Reading fifteen rounds of edits on a minibinder against tdiE

The target is the putative methyltransferase tdiE from Fusarium; the sequence used may be one domain of it.

Target sequence: MLTEIGAICVGEEYPSAEIIGNDLSAIQPTWHLHPGGWAEYQDFDLLYYSEDGSITDDHHLLKWMKLFIDTARTKLNREPCPGPRLEGWIKHAGFTNVVHRKFRLPLGSWPKDPQLKDIGMCNIAQLLEGLEAFSLKIFCGVLGMPMDEVLVMLAQIRQELYARKYHALFDFHVVYGQKP
Starting binder, 66 residues: SRFFFFYVVGDRLYAYDSKTGKLTLITEDGKAVPVPDSKKRLKKIKKYRKKKKFVQFSSSFFFKFF

Here is the predicted structure of the unmutated complex.
């Protein structure tokens, strides 16, 4: 991806910023931006919650979430949930006219509204598509967990999601700023 | 595989379904409304964002760690 792009192209993405501490250490590559152009960051926050108390810390999805977040922060020195911090980091990097939008999205087919149900189904598919390879790499490779233990945890998560055990939500963060 | 692309215009989020070509408007309070004439709306959204010279950066869940 070396061409200068004056607008966001459908299906084209830059690598996520590598986030260490309070710095946005790799907004890559801002030299492609025209003065007066806009950099927009989108982040699917993996801090899952519910508004009706239906998801709790006893659910396998939240156990997985907490294990991953702790591993990323303590073993990999990475921020897995940059969304809430992006506005501060983009301002610190010198962008102006910064806007932060937050949208709550469903995980799972639990919504009764047909549009939200379809979006929630797609969000499950996106989460699960690479979850096994990712979890084995991180939990087995970094934490040394037995492979069968990781695979069981993932099966339990799939069971929860497809059985509509809870009304899971997550925040989609969009932050954009103008290059001076 | 099927996926949604997300476009922000002002306070509106548009979810583009790659398989059906349809847009859904998502409000900040979490409601979803189908967008009539999705092809026409998408062209306007892309033209606006191209004129404003937006460069999109996103983190996919797995991209962060590969």
């Amino acid at each position: 991806m070396l061409t200068e792009i004056g607008a966001i192209c459908v299906g084209e993405e830059y690598p996520s910023a590598e986030i260490i501490g309070n710095d946005l250490s790799a907004i890559q590559p801002t030299w492609h931006l025209h003065p007066g152009g806009w950099a927009e960051y989108q982040d699917f926050d993996l801090l899952y919650y519910s508004e009706d108390g239906s998801i709790t810390d006893d659910h396998h999805l939240l156990k997985w979430m907490k294990l991953f977040i702790d591993t990323a922060r303590t073993k990999l020195n990475r921020e897995p949930c940059p969304g809430p911090r992006l506005e501060g980091w983009i301002k610190h990097a010198g962008f102006t006219n910064v806007v932060h939008r937050k949208f709550r999205l469903p995980l799972g087919s639990w919504p009764k509204d047909p549009q939200l149900k379809d979006i929630g189904m797609c969000n499950i598919a996106q989460l699960l598509e690479g979850l096994e390879a990712f979890s084995l790499k991180i939990f087995c490779g970094v934490l040394g967990m037995p492979m069968d233990e990781v695979l069981v945890m993932l099966a339990q998560i799939r069971q929860e999601l497809y059985a509509r055990k809870y009304h899971a939500l997550f925040d989609f963060h969009v932050v954009y700023g103008q290059k001076p | 595989s099927r996926f949604f692309f997300f476009y922000v215009v002002g306070d509106r989020l548009y979810a583009y379904d790659s398989k059906t070509g349809k847009l859904t408007l998502i409000t900040e309070d979490g409601k979803a409304v189908p967008v009539p004439d999705s092809k026409k709306r998408l062209k306007k959204i892309k033209k606006y964002r191209k004129k404003k010279k937006f460069v999109q950066f996103s983190s996919s869940f797995f991209f962060k760690f590969f």

All structures and binding outcomes here are computed from models, and none has been tested in the lab.

The first design makes two edits to the starting binder, K19E and Q56K. Together they are predicted to improve binding, so both are carried forward in the current lead. Residue 19 is in a loop and has no steady contact with the target before or after. Residue 56 is on the binder's fifth strand, where Gln56 hydrogen-bonds to the target's Glu40 and rests against its Gln42. Lys56 keeps only the Gln42 contact. A likely reason for the gain is charge, since a lysine suits a patch that holds the target's Glu12, Glu13 and Glu40, though no salt bridge appears in the model and K19E can't be ruled out as a contributor.

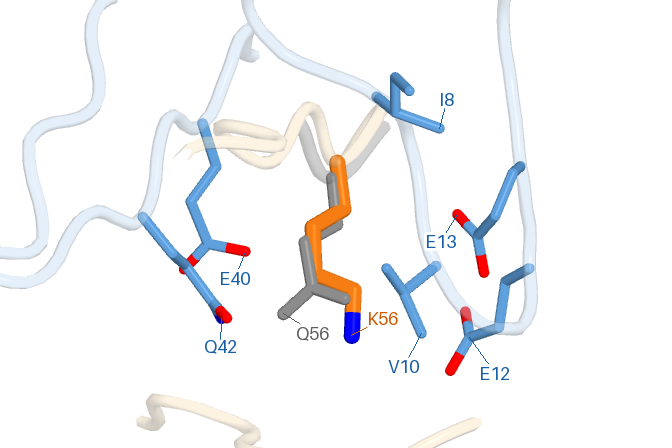
Close-up of Q56K, with the old side chain in gray, the new one in orange and the target's residues, including Glu13, Glu40 and Gln42, in blue. Each close-up shows one of several predicted models, with close polar atoms joined by dashes; the text follows the consensus of the predictions, so the two can differ.

The next design adds V8L, R49Y and S58T. This set is also predicted to improve binding, and all three edits join the current lead. On the first strand, Val8 touches only the target's Val174, while Leu8 reaches Arg101, Phe103, Val174 and Tyr176. On the helix, Arg49 has a salt bridge with the target's Glu40; Tyr49 replaces it with a hydrogen bond and packing against the same residue. On strand five, Ser58 makes only faint contacts, whereas Thr58 sits against Gln42. The larger nonpolar side chain at 8 probably helps by covering more of the target, but the three edits aren't separated and the binder also shifts in its site.

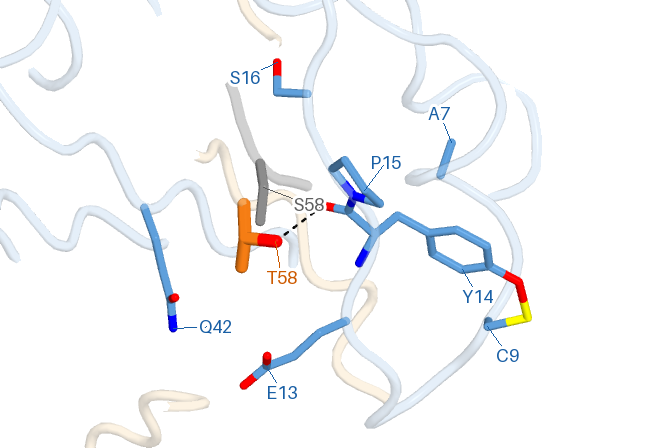
Close-up of S58T, with the target's Ala7, Tyr14, Ser16 and Gln42 among the residues drawn.

Another design carries F4H, T27F and F62H. It is predicted to impair binding, so the current lead stays. His4, on the first strand, still rests against the target's Ile119 and Cys122, and Phe27, on the third, gains contact with Phe103 and Leu116. The loss shows at loop residue 62: Phe62 nestles among the target's Trp64, Leu127, Gly130, Leu131 and Phe134, and His62 holds none of them steadily. Histidine is smaller and more polar than phenylalanine, which probably suits this greasy pocket less well. That makes F62H the likeliest cause, not a proven one.

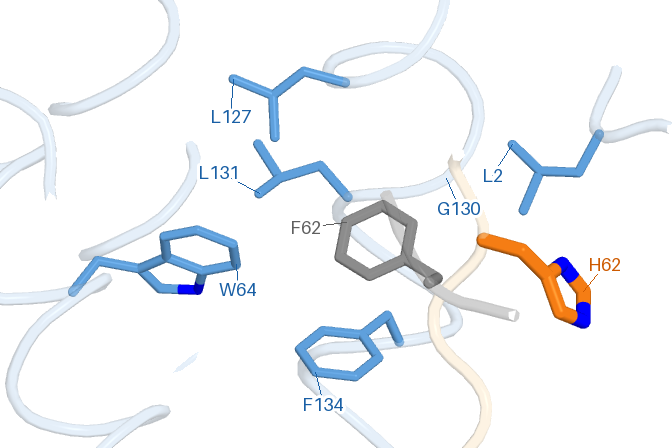
Close-up of F62H, with the target's Trp64, Leu127, Gly130, Leu131 and Phe134 among the residues drawn.

Next come G30F and F57Y, and this pair is predicted to impair binding severely. The current lead is unchanged. Gly30, on the fourth strand, only grazes the target's Arg104 and Leu116. Phe57, on the fifth, sits against Ala7, Pro29 and Tyr41 and pairs through its backbone with Glu40 and Gln42. The model doesn't place the edited binder reliably, so the new contacts can't be read. Putting a bulky ring where there was only a glycine may cause crowding, but the two edits can't be told apart here.

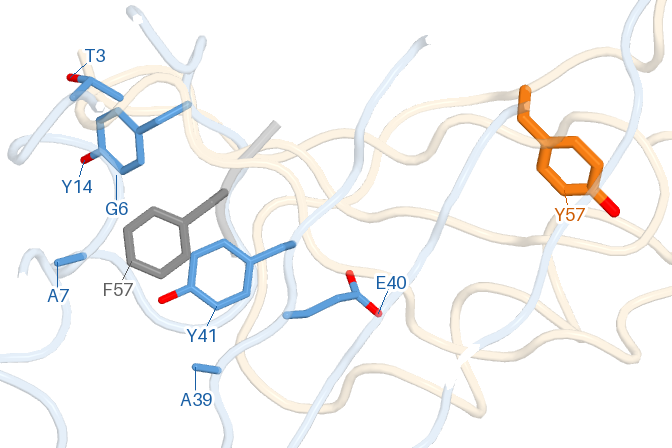
Close-up of F57Y, the variant laid onto the earlier design's pose, with the target's Ala7, Glu40 and Tyr41 among the residues drawn.

F57Y returns in the following design, this time with L8F. The pair is predicted to impair binding, though less drastically than the previous one, and it is not kept. Phe8 holds all of Leu8's contacts and adds the target's Glu40. Tyr57 fares worse: it loses Ala7, Pro29, Tyr41 and the backbone pairing, and merely brushes Gln42. The binder also moves, and Phe6 loses its backbone hydrogen bond to Gln42. The added hydroxyl may sit poorly in the mostly nonpolar spot that Phe57 fills, so suspicion falls on F57Y, while L8F remains a possible contributor.

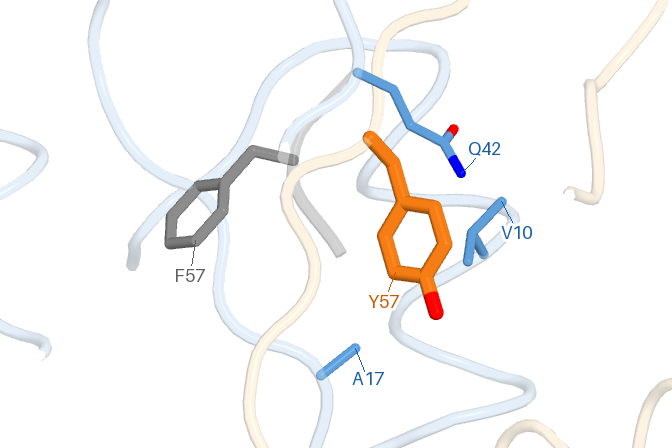
Close-up of F57Y, the old binder laid onto the new pose, with the target's Val10, Ala17 and Gln42 drawn.

F62Y and F63L, neighbors in the same loop, make up the next design. Predicted binding is essentially unchanged, so the current lead stands. Tyr62 keeps the target's Leu127, Gly130, Leu131 and Phe134, gives up Trp64, and gains a hydrogen bond to the backbone of Leu127. Leu63 loses Phe63's contact with Ser16. Tyrosine retains the aromatic ring that histidine replaced earlier, which may be why this pocket accepts it.

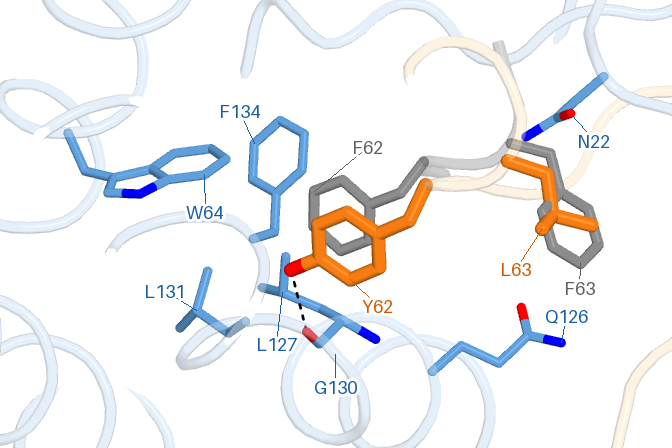
Close-up of F62Y and F63L, with the target's Trp64, Leu127, Leu131 and Phe134 among the residues drawn.

Then R2E, F6S and R12W are made together. They are predicted to impair binding by a wide margin, and none is kept. In the N-terminal loop, Arg2 has a salt bridge with the target's Asp118, and Glu2 loses it. Residue 12 only skims Phe103 with either side chain. On the first strand, Phe6 packs against the target's Phe44, Leu105 and Phe172, while Ser6 keeps just Phe172 and adds a hydrogen bond to Gln42. A small polar serine can't fill the space of a phenylalanine among nonpolar residues, so F6S is the leading suspect, with R2E still in question.

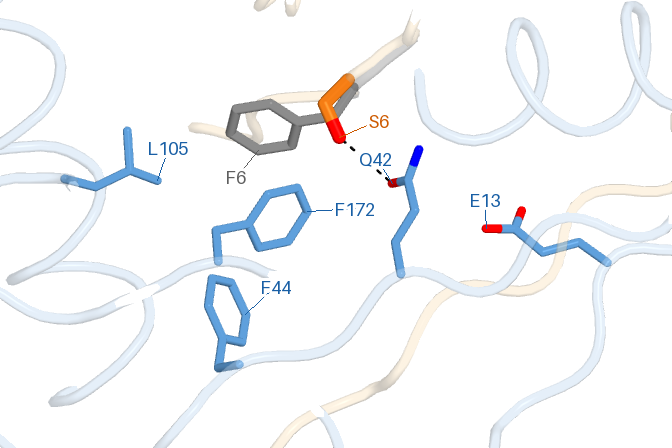
Close-up of F6S, with the target's Gln42, Phe44, Leu105 and Phe172 among the residues drawn.

The next design combines S1Y, L13Y and F54M. It is predicted to impair binding strongly, leaving the current lead in place. Tyr1 settles against the target's Glu129, which Ser1 only grazes. Tyr13, on the second strand, keeps Phe103 but loses Phe172. Met54, on the fifth, holds on to Trp38, Glu40 and Tyr176 and adds Ala39. These contacts don't account for so large a drop, and nothing separates the three edits.

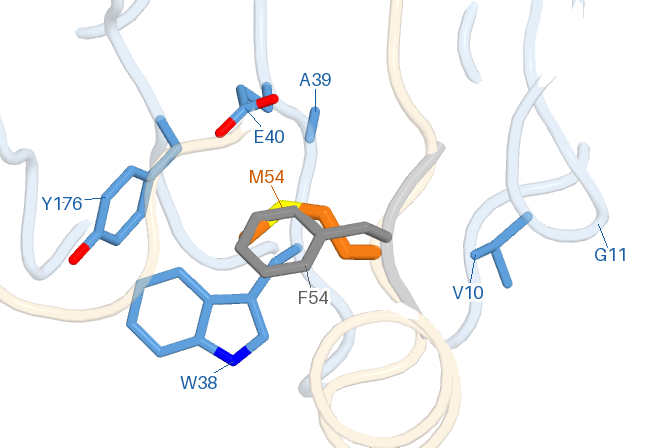
Close-up of F54M, with the target's Trp38, Ala39, Glu40 and Tyr176 among the residues drawn.

R2F, E28M and K53W follow. Predicted binding stays about level, and the edits are not carried forward. Phe2 gives up the salt bridge with the target's Asp118 and rests against Glu129. Glu28, in a loop, has a salt bridge with Arg101 and touches Phe103; Met28 loses the charge pairing but lies against both residues. Trp53 keeps its backbone pairing with Trp38 and adds contact with Val10. The new nonpolar contacts may make up for the lost charge pairs.

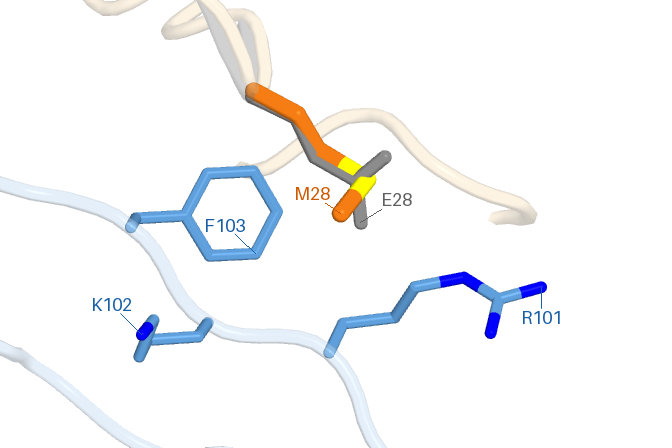
Close-up of E28M, with the target's Arg101, Lys102 and Phe103 drawn.

The next design has F4Y and E28Y, and it too is predicted to leave binding about where it was. The current lead remains. Tyr4 keeps the target's Ile119 and Cys122 and adds a hydrogen bond to Asp118. Tyr28 trades Glu28's salt bridge with Arg101 for a hydrogen bond, and packs against Arg101 and Phe103. Both tyrosines can pair polar contacts with ring contacts, which may explain why they are tolerated.

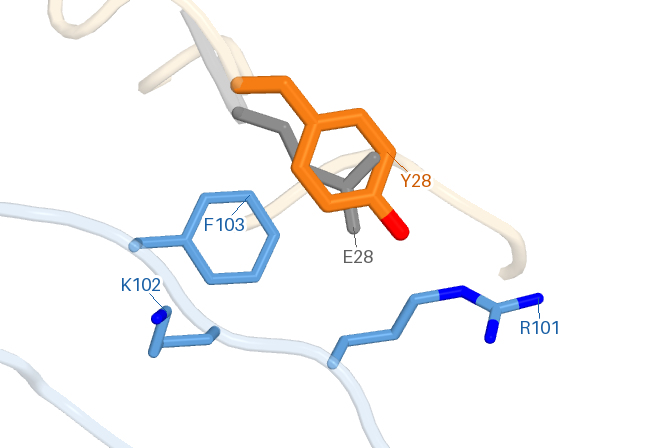
Close-up of E28Y, with the target's Arg101, Lys102 and Phe103 drawn.

Y7F, T58R and K64R come next, with no clear change in predicted binding and no change of lead. Phe7 touches the target's Cys9, where Tyr7 only brushed Gln42. Arg58 stays against Gln42, as Thr58 did. In the C-terminal loop, Arg64 keeps Lys64's salt bridge with Asp43 and its hydrogen bond to the backbone of Pro80, loses the one to the backbone of Phe44, and gains Pro82. The positive charge is the same, which probably explains the tolerance at 64.

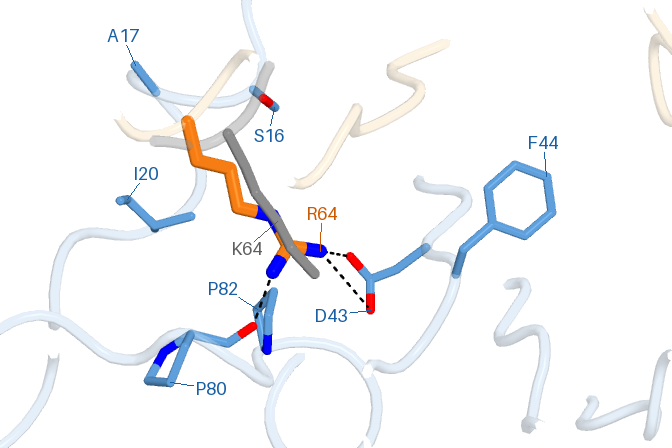
Close-up of K64R, with the target's Asp43, Phe44, Pro80 and Pro82 among the residues drawn.

Another design pairs R2E with S59R. Predicted binding again holds roughly steady, so neither edit is adopted. Glu2 loses the salt bridge with the target's Asp118, as before. Arg59, on strand five, gains a salt bridge with Asp43 and touches Ile19 and Pro82, where Ser59 made only slight contacts. The new charge pair may offset the lost one. Since R2E does no clear harm here, F6S looks more suspect in the earlier, heavily impaired design.

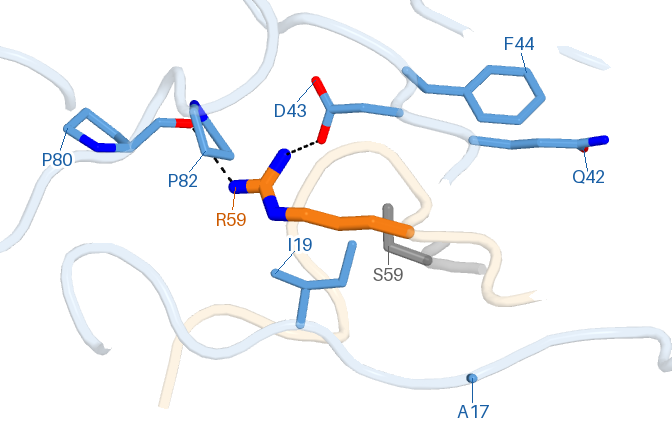
Close-up of S59R, with the target's Ile19, Asp43, Phe44 and Pro82 among the residues drawn.

F57L, F61R and F65Y are then tested together, and predicted binding is about the same. The current lead is kept. Leu57 still touches the target's Pro29 and Tyr41, adds Ala39, and keeps its backbone pairing with Glu40 but not Gln42. Arg61 loses nearly all of Phe61's contacts, which include Phe44, Leu46, Leu127 and Phe170. Tyr65 swaps Phe68, Pro80 and Phe134 for Ile19 and Pro82. Leucine is nonpolar like phenylalanine, which may be why 57 accepts it. The contacts don't explain why losing so much at 61 costs so little.

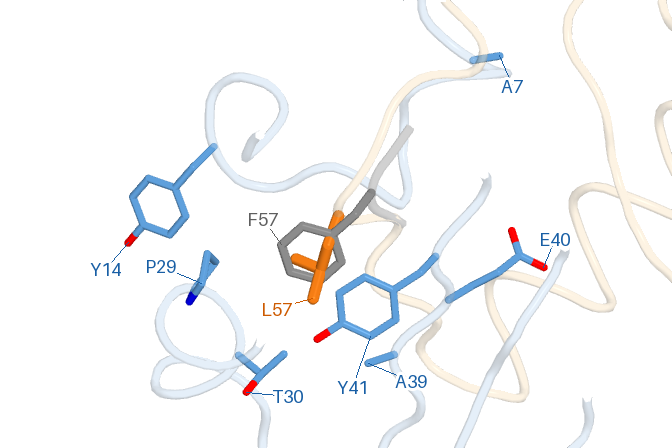
Close-up of F57L, with the target's Pro29, Ala39, Glu40 and Tyr41 among the residues drawn.

With R12Q, F61W and F63M, predicted binding is once more nearly unchanged, and the lead stays. Gln12 has no steady contact. Trp61 keeps the target's Leu46 and Leu127, loses Phe44 and Phe170, and picks up Trp64 and Phe134. Met63 just grazes Ser16. A large aromatic side chain at 61 can apparently find other nonpolar partners nearby.

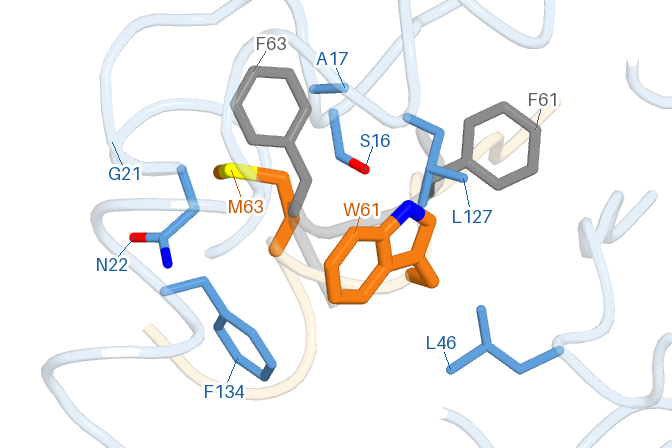
Close-up of F61W and F63M, with the target's Ser16, Leu46, Leu127 and Phe134 among the residues drawn.

Y49F, V55R and F61L form the next design, which is predicted to impair binding. It does not replace the lead. Phe49 loses Tyr49's hydrogen bond to the target's Glu40 and only skims that residue. Arg55, on strand five, keeps Leu33 and its backbone pairing while adding Glu13 and Tyr14. Leu61 touches just Leu46 and Phe68. Losing the tyrosine hydroxyl beside a charged glutamate is a plausible cause, but the other two edits may share in it.

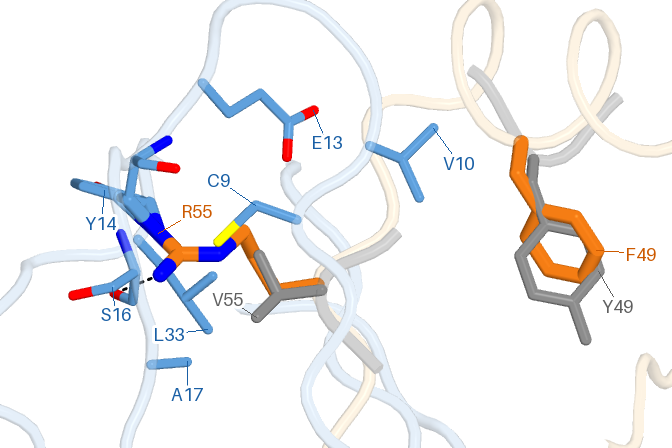
Close-up of V55R and Y49F, with the target's Val10, Glu13, Tyr14 and Leu33 among the residues drawn.

That was the last design. The overall best is the one from the second round, which carries V8L, K19E, R49Y, Q56K and S58T and is predicted to bind better than the start.

Best design: SRFFFFYLVGDRLYAYDSETGKLTLITEDGKAVPVPDSKKRLKKIKKYYKKKKFVKFTSSFFFKFF

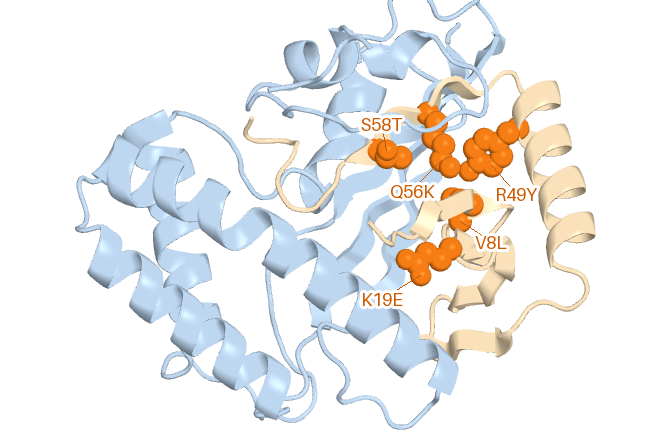
The whole final complex, with the target in pale blue, the binder in pale orange and the side chains that differ from the start as orange spheres.

What the predictions favor for this target is a broad nonpolar face with polar contacts around it. On the first strand, Phe6 lies among the target's Phe44, Leu105 and Phe172, and serine there came with a severe loss. Leu8 belongs to an improving set; phenylalanine keeps its contacts but appeared only in an impaired pair. Position 4 accepts tyrosine as well as phenylalanine. On strand five, 57 favors a nonpolar side chain: leucine is tolerated, while both designs with tyrosine lose. In the C-terminal loop, 62 suits phenylalanine or tyrosine, and histidine is best avoided. Position 61 is more forgiving than its many contacts suggest.

Around that face, Tyr49 is worth keeping for its hydrogen bond to the target's Glu40, and Lys56 suits the acidic patch nearby. A positive charge at 64 pairs with Asp43, and arginine at 59 can do so too. The salt bridges made by Arg2 and Glu28 look replaceable. Gly30, Leu13 and Phe54 are safer left alone, since edits there came with large losses, though always in company, so the blame stays unsettled.